# A helical minibinder against FliT

## The starting design and its footing

We began with a 78-residue minibinder whose two helices lay against a largely helical target, the flagellar protein FliT from Stenotrophomonas.

Target sequence: MSLADNDTLALLHSQLEALRVALEEHDDALAAQIMHSHDRHLRQYIEQLDSRANIDGLRSLLSLQHSLSKDMLQRRDLASARLRAQRQSRQAASAYQHAQER

Starting binder: MMSKEEKRKKRERLREEARRLASEYSKDIKKKEKKKSKSSSSSSSDEEEEINEIIREIYKSSLKLAEFAFRLMLDEME

Backbone model:
């Protein structure tokens, strides 16, 4: 049993929180860097897992991942809807202006 | 200034990397399944299946997060 087990879970949680902040700040380079580090450490952690794995810790990690994904999907959907509304409004205004120029 | 072709090539490269991660995760899960079958403990088999399911979900979730981090889903263009 490795003492790094709890340290690795804490690291994985911290990486997800840092990723959330980087994505919210639109820091693309940092977000990509954090994701690469998170993936590497996640694979190493899972590779060393045995039958004594901390199920509650894994569930907590998954819950945090889901929370972040849900936040990002929601933000994307709101941004997409806002852009679509702006595009439609601009297109309608442009068509209206051309009709007025008769 | 980054052209539309350069953005498409970057996105394709990042999508290929995400596919590579998925392949590596699948290999890792398959290894754990093979070890479990050799171990052959009936009582721990239910708990090991739950652990494997959680790991599978973690990998799937991690791939989704990678799509956001690599801007595959937040694309300004598509």
């Amino acid at each position: 049993m490795s003492l790094a087990d709890n340290d690795t879970l804490a690291l994985l949680h911290s990486q997800l929180e840092a990723l959330r902040v980087a994505l919210e700040e639109h820091d693309d380079a940092l977000a990509a860097q954090i994701m690469h580090s998170h993936d590497r450490h996640l694979r190493q952690y899972i590779e060393q897992l045995d039958s004594r794995a901390n199920i509650d810790g894994l569930r907590s990690l998954l819950s945090l991942q889901h929370s972040l994904s849900k936040d990002m999907l929601q933000r994307r959907d709101l941004a997409s809807a806002r852009l679509r509304a702006q595009r439609q409004s601009r297109q309608a205004a442009s068509a209206y202006q051309h009709a007025q120029e008769r | 200034m980054m052209s539309k072709e350069e953005k498409r090539k970057k996105r394709e490269r990042l999508r290929e990397e995400a596919r590579r991660l998925a392949s590596e995760y699948s290999k890792d899960i398959k290894k754990k399944e093979k070890k479990k079958s050799k171990s052959s403990s009936s009582s721990s088999s239910d708990e090991e299946e739950e652990i494997n399911e959680i790991i599978r979900e973690i990998y799937k979730s991690s791939l989704k997060l990678a799509e956001f981090a690599f801007r595959l889903m937040l694309d300004e263009m598509e």

All the structures and binding effects described here were computed, and none was measured.

The binder's first helix met a charged patch: its Y25 hydrogen-bonded to target D39, while its E24 and D28 formed salt bridges with target R43. The second helix made a longer, mostly hydrophobic contact. There, binder I54, I55, I58 and Y59 covered target L42, I46, L58 and L62, and farther along, binder L65, F68, A69 and F70 reached the surface around target M35, L68 and M72.

A script chose the mutations, which are all in the binder. Each candidate was built on the best design up to that point, the current lead, and compared with it.

## The two ends of the second helix

For the first candidate, E47R/F68L, predicted affinity for the target rose. Binder E47 had simply rested against target I55. Arginine kept that contact and added hydrogen bonds to the backbone of target S51 and A53, in a loop, where carbonyls can be free to accept them. At binder position 68, leucine retained the phenylalanine's contacts with target M72 and L73 and also reached S69. Either mutation could have been responsible, and both went forward into the new lead.

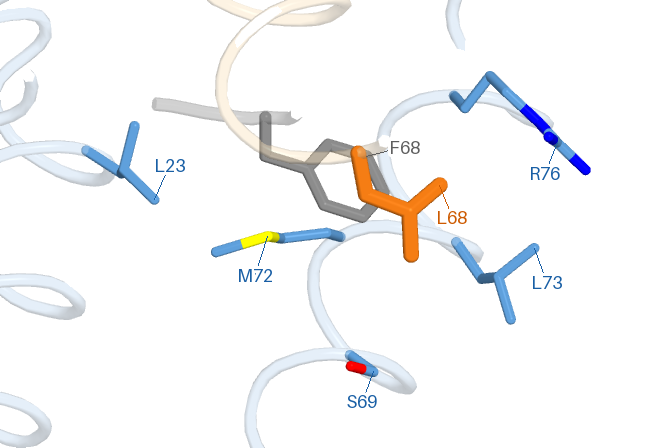
F68L near target S69, M72 and L73, with the old side chain in gray, the new one in orange and the target's residues in blue. Dashes in these pictures mark polar contacts in a single prediction; some don't hold up in repeat predictions, and the text doesn't count them.

E50L/E76R had essentially no effect on predicted binding. Leucine at binder position 50 stayed against target I55 but gave up a salt bridge to R59. In the lead, binder E76 hydrogen-bonded to target H26 and paired with R75, while lying near the like charge of target D28. Arginine kept H26, paired with that aspartate instead of R75, and bonded to the backbone of target L23. Gains and losses may have cancelled, and the lead stood.

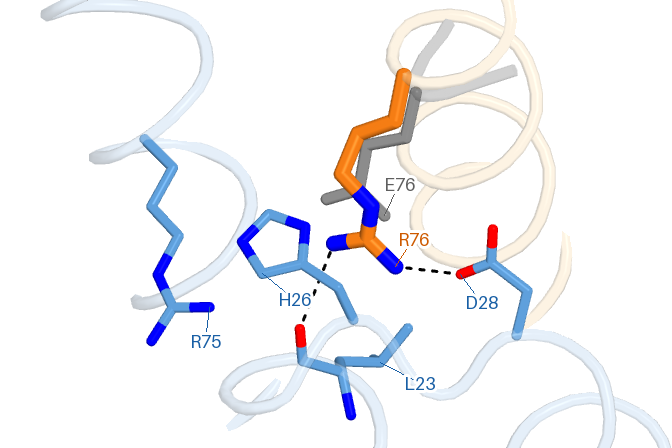
E76R with target L23, H26, D28 and R75.

Between the current lead and E76I, neither was predicted to be the better binder. Isoleucine still leaned on target H26, but lost the hydrogen bond to it and the salt bridge to target R75. It also removed the negative charge near target D28, which perhaps made up the difference.

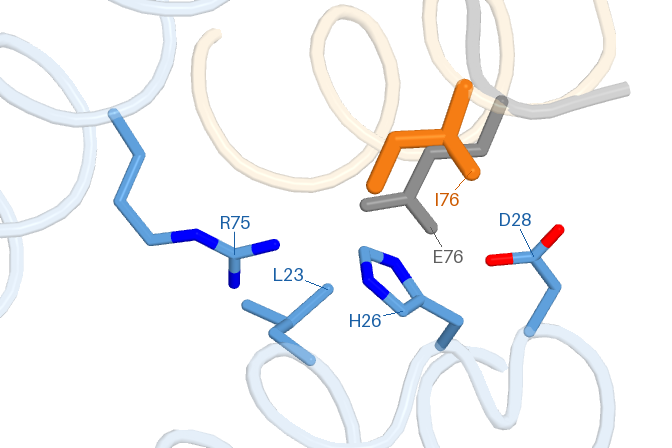
E76I with target H26, D28 and R75.

## The charged patch and the hydrophobic stretch

With L21V, modelled affinity went up. Binder L21 had lain against target M35 and D39, whereas the shorter valine only grazed D39. Reduced contact does not itself explain a gain, although a smaller side chain may have let the first helix settle more comfortably. V21 joined R47 and L68 in the lead.

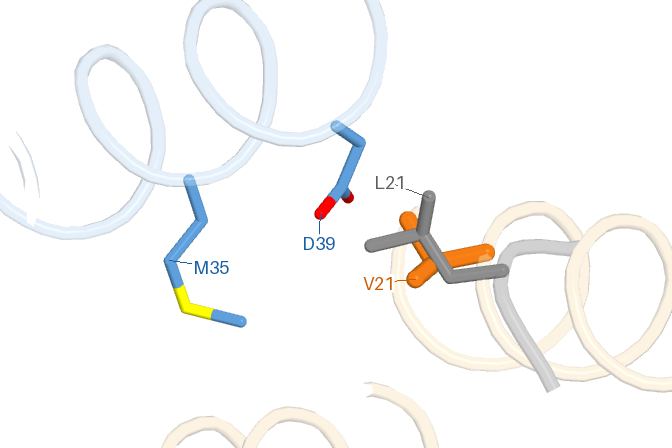
L21V with target M35 and D39.

E17N/I55M was predicted to be unfavorable. Binder E17 had only brushed target H36, and asparagine made no lasting contact. Methionine at binder position 55 met target I46 and L49, just as isoleucine had. Elsewhere, binder F70 lost target M35 and binder M73 lost target L23. That suggested a shift in fit, which could not be assigned to either mutation alone. We kept the lead.

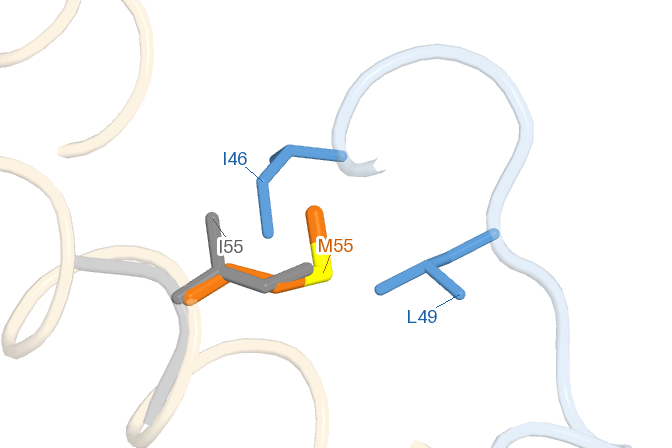
I55M with target I46 and L49.

Set against the current lead, R47K/I55V was computed to bind about equally well. Lysine at binder position 47 kept the backbone hydrogen bond to target S51 and the contact with target I55, but lost the bond to A53. Valine at binder position 55 held target I46 and no longer reached L49. The pair preserved a positive charge and a branched hydrophobic side chain, which may have been enough, but it was not adopted.

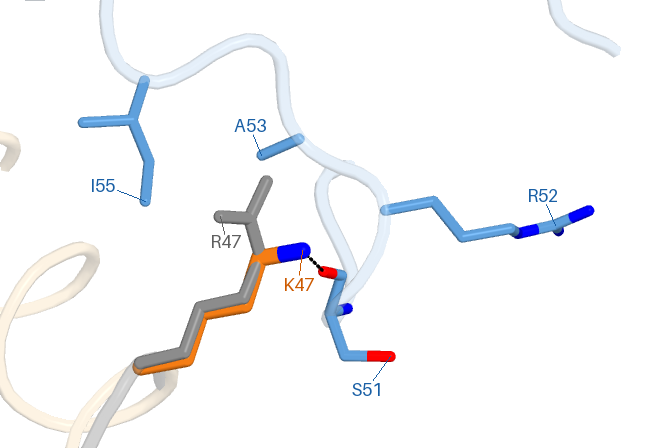
R47K with target S51, A53 and I55.

For Y25A/S62Q, predicted affinity fell sharply. Binder Y25 had both rested on target D39 and hydrogen-bonded to it; alanine did neither, and made only glancing contact with target R43. Glutamine at binder position 62 kept the serine's hydrogen bond to target Q65 and added contact with L42. Losing the tyrosine was a plausible cause, but the larger glutamine could also have crowded the interface.

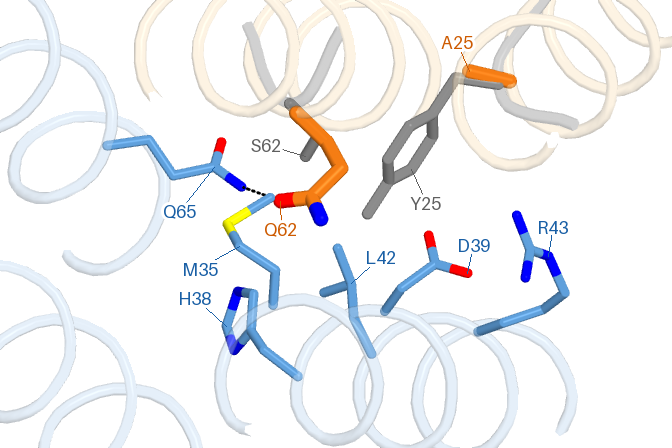
Y25A and S62Q with target D39, L42, R43 and Q65.

E76L made no real difference to computed binding. Like isoleucine before it, leucine stayed against target H26 while shedding both the glutamate's polar bonds and its unfavorable closeness to target D28. With an acid beside it as well as a base, this position seemed to gain little overall from carrying a charge.

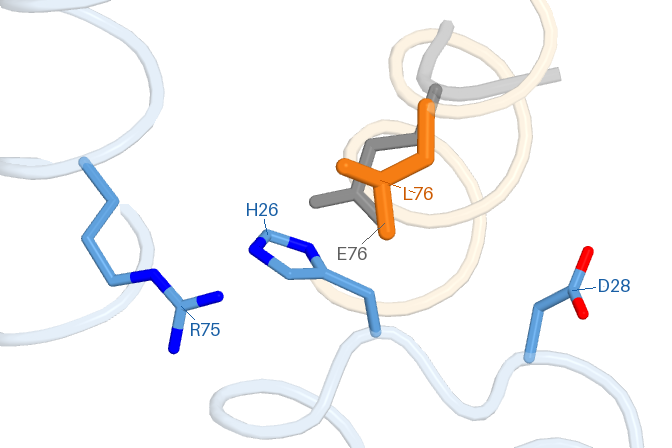
E76L with target H26, D28 and R75.

The predictions did not separate I54V from the current lead. Valine is one carbon smaller than isoleucine, yet it still lay against target L58 and R59. The extra carbon was apparently dispensable, and the lead kept its isoleucine.

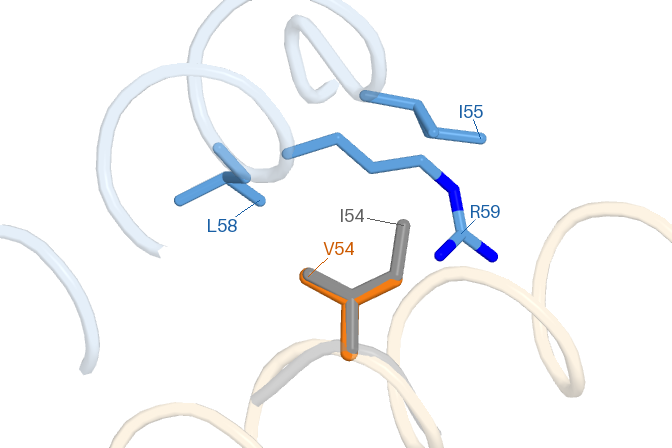
I54V with target L58 and R59.

With D28P, expected affinity dropped. Binder D28 had formed a salt bridge with target R43, and proline held no stable contact with the target. The hydrogen bond from binder Y25 to target D39 disappeared too. Proline lacks the backbone NH that a helix uses for hydrogen bonding, so the cost may have come from a disturbed helix as well as from the missing charge.

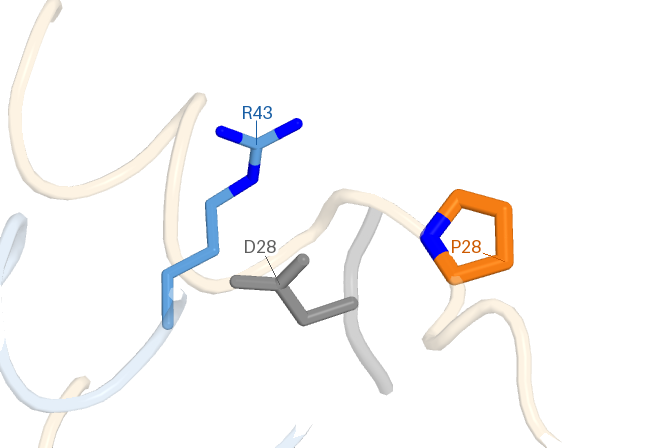
D28P with target R43.

E17A was predicted to be neutral. The binder's glutamate had been only just within reach of target H36, and alanine had no persistent contact. There was probably little interaction to lose, and alanine sits well in a helix.

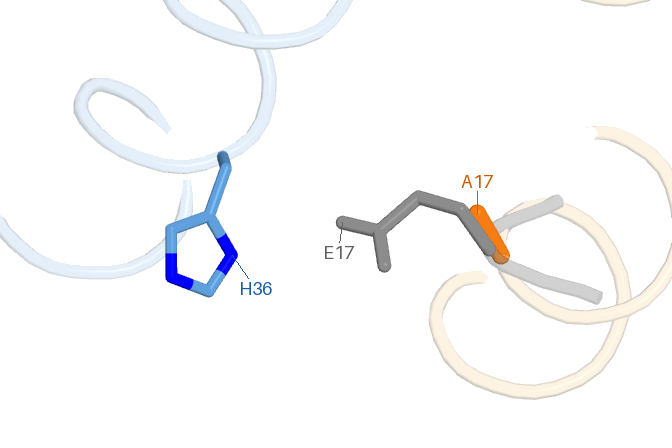
E17A with target H36.

Of the current lead and I55W, the lead was predicted to bind better. Tryptophan at binder position 55 met the same target residues as isoleucine, I46 and L49. Far along the helix, however, binder L72 lost target M72 and binder E76 lost its close fit against target H26. The bulky ring may have nudged the whole helix. Both candidates with a longer side chain here had now fared worse, while the one with valine had held level.

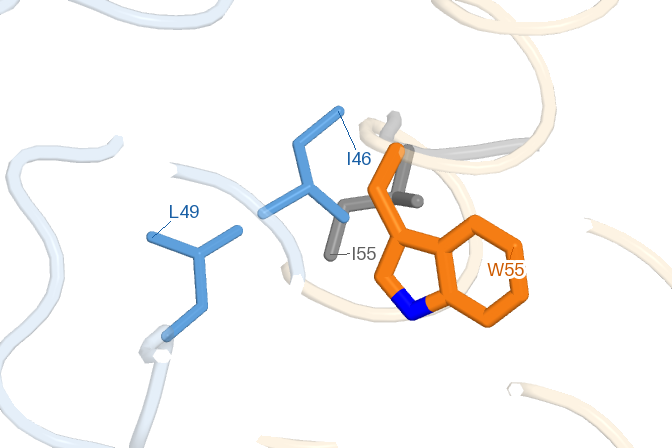
I55W with target I46 and L49.

For Y25M, computed affinity declined. Methionine still lay against target D39, but had no hydroxyl to bond with the carboxylate. The second helix rearranged its contacts as well, with binder A69 and F70 losing target M35. This single mutation showed that the predictions depended on the tyrosine, probably for its hydrogen bond and perhaps also for the shape of its ring.

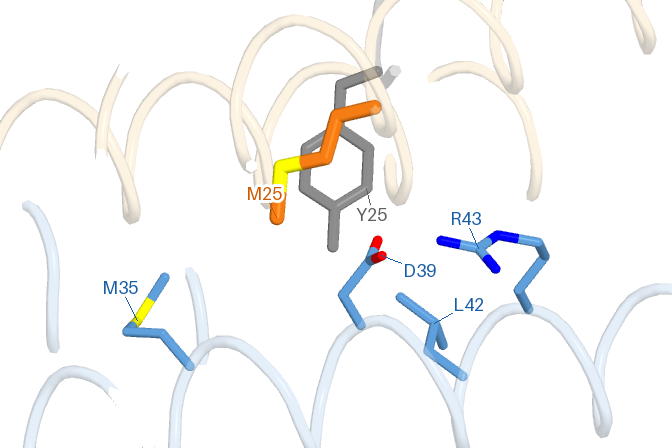
Y25M with target M35, D39 and R43.

## Around the rim of the interface

V21A had no appreciable effect on predicted binding. Alanine, like valine, merely skimmed target D39. Taken with L21V, this suggested that binder position 21 mainly needed to stay small. Valine remained in the lead.

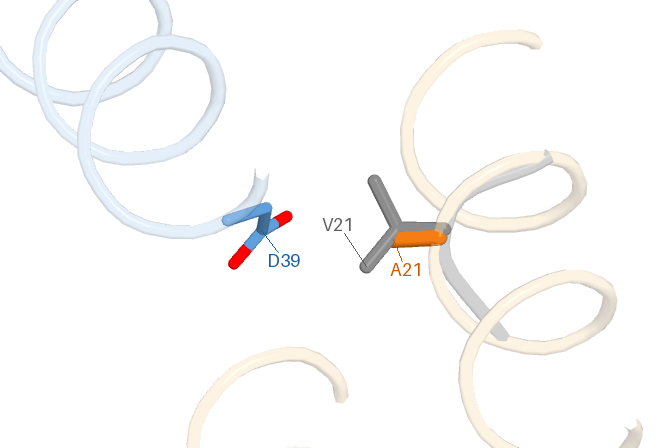
V21A with target D39.

Neither R20M nor the current lead had a clear predicted advantage. Binder R20 had hydrogen-bonded to target H36, and methionine kept no regular contact. A hydrogen bond at the rim competes with water, which may be why this one could be given up so cheaply.

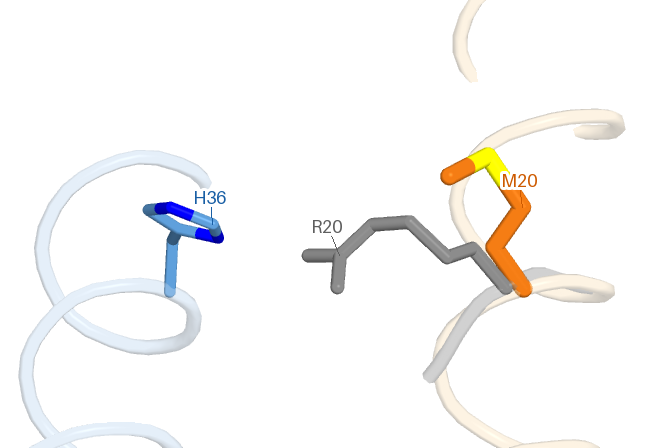
R20M with target H36.

With E17P, modelled affinity decreased. Proline lost the faint contact with target H36, but so had alanine, at no predicted cost. Elsewhere, binder E24 lost its salt bridge to target R43, and binder F70 and M73 came away from target M35 and L23, although binder K10 gained a salt bridge to target D28. The likely explanation was a distorted first helix that altered how the binder sat.

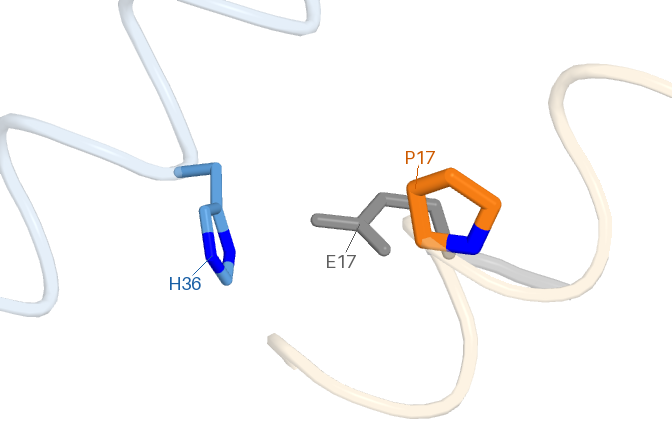
E17P with target H36.

K64N left predicted binding about where it was. At binder position 64, both lysine and asparagine had only marginal contact with target S69, so neither length nor charge seemed to count for much.

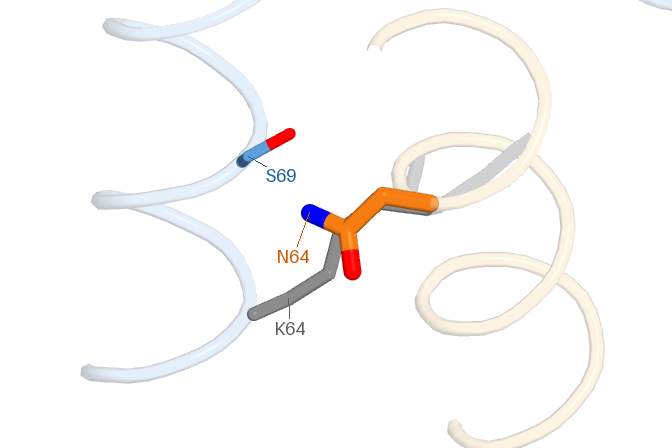
K64N with target S69.

Between M73Y and the current lead, the better predicted binder was the lead. Binder M73 had nestled against target L23 and D28. Tyrosine lost L23 and scarcely reached the aspartate, and binder E76 no longer sat snugly on target H26. A flexible methionine could presumably follow this surface in a way that a rigid ring could not.

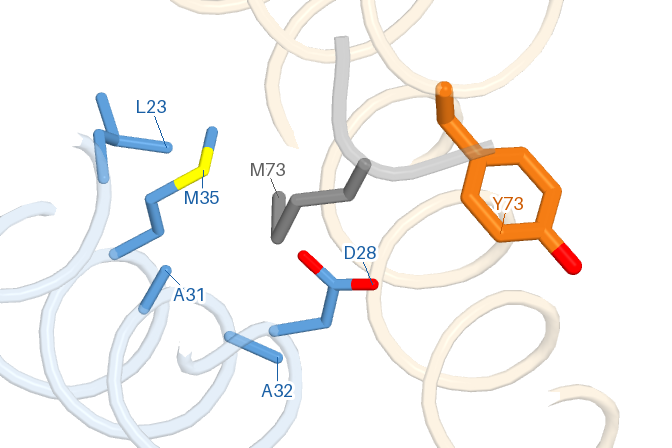
M73Y with target L23, D28, A31 and A32.

For L72E, predicted affinity increased. Binder L72 had rested against target M72 and R75. Glutamate kept the contact with the methionine and turned the one with the arginine into a salt bridge. That charge pairing probably outweighed the loss of binder L65's contact with target M72, and this candidate became the lead.

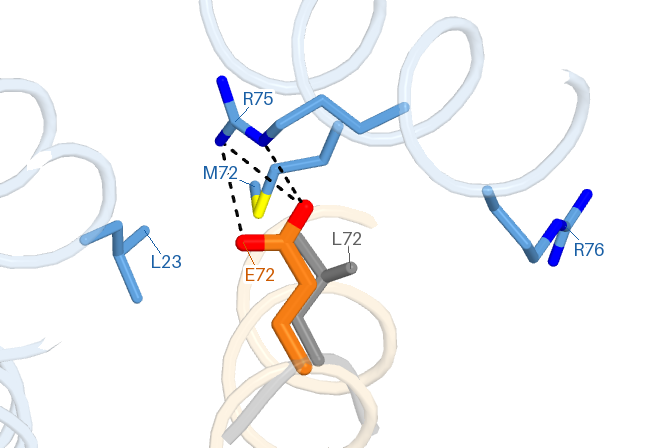
L72E with target M72 and R75.

## The whole interface

The best design overall was that lead, carrying L21V/E47R/F68L/L72E. It was predicted to bind far better than the starting design, and its interface was modelled with confidence.

Final binder: MMSKEEKRKKRERLREEARRVASEYSKDIKKKEKKKSKSSSSSSSDREEEINEIIREIYKSSLKLAELAFREMLDEME

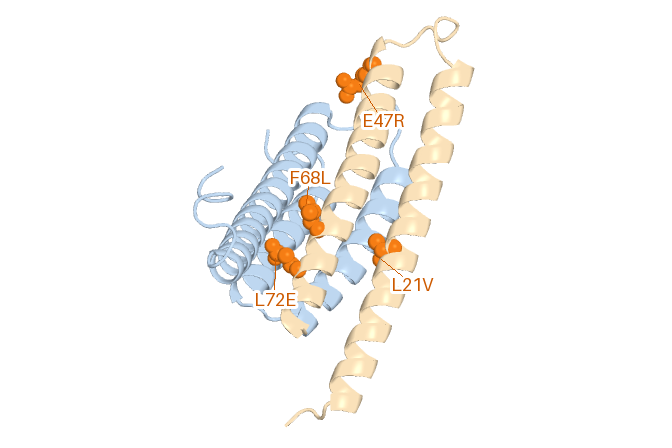
The whole final complex, with the target in pale blue, the binder in pale orange and the side chains that differ from the start as orange spheres.

So what did this target want? The predictions favored a long hydrophobic contact supported by well-placed polar groups. Binder I54, I55, I58 and Y59 covered the target surface from L42 and I46 to L58 and L62, while binder L65, L68, A69 and F70 continued across target L68, M72 and M35. Of these, 58, 59, 65, 69 and 70 were never varied, so their role was inferred from contacts alone. Modest, branched side chains suited binder positions 54 and 55, and methionine suited 73 better than tyrosine.

Among polar contacts, the predictions favored tyrosine at binder position 25 for target D39 and glutamate at 72 for target R75. Aspartate at 28 paired with target R43, though it was compared only with proline. A basic side chain at binder position 47, reaching the target loop at S51, belonged to the favored design, but its benefit was never separated from that of leucine at 68. Binder position 21 did best with a small residue, and 20, 64 and 76 tolerated the substitutions tried.

The changes to avoid, by these predictions, were proline within the binder's first helix, large aromatic rings at its positions 55 and 73, and the loss of its tyrosine at 25.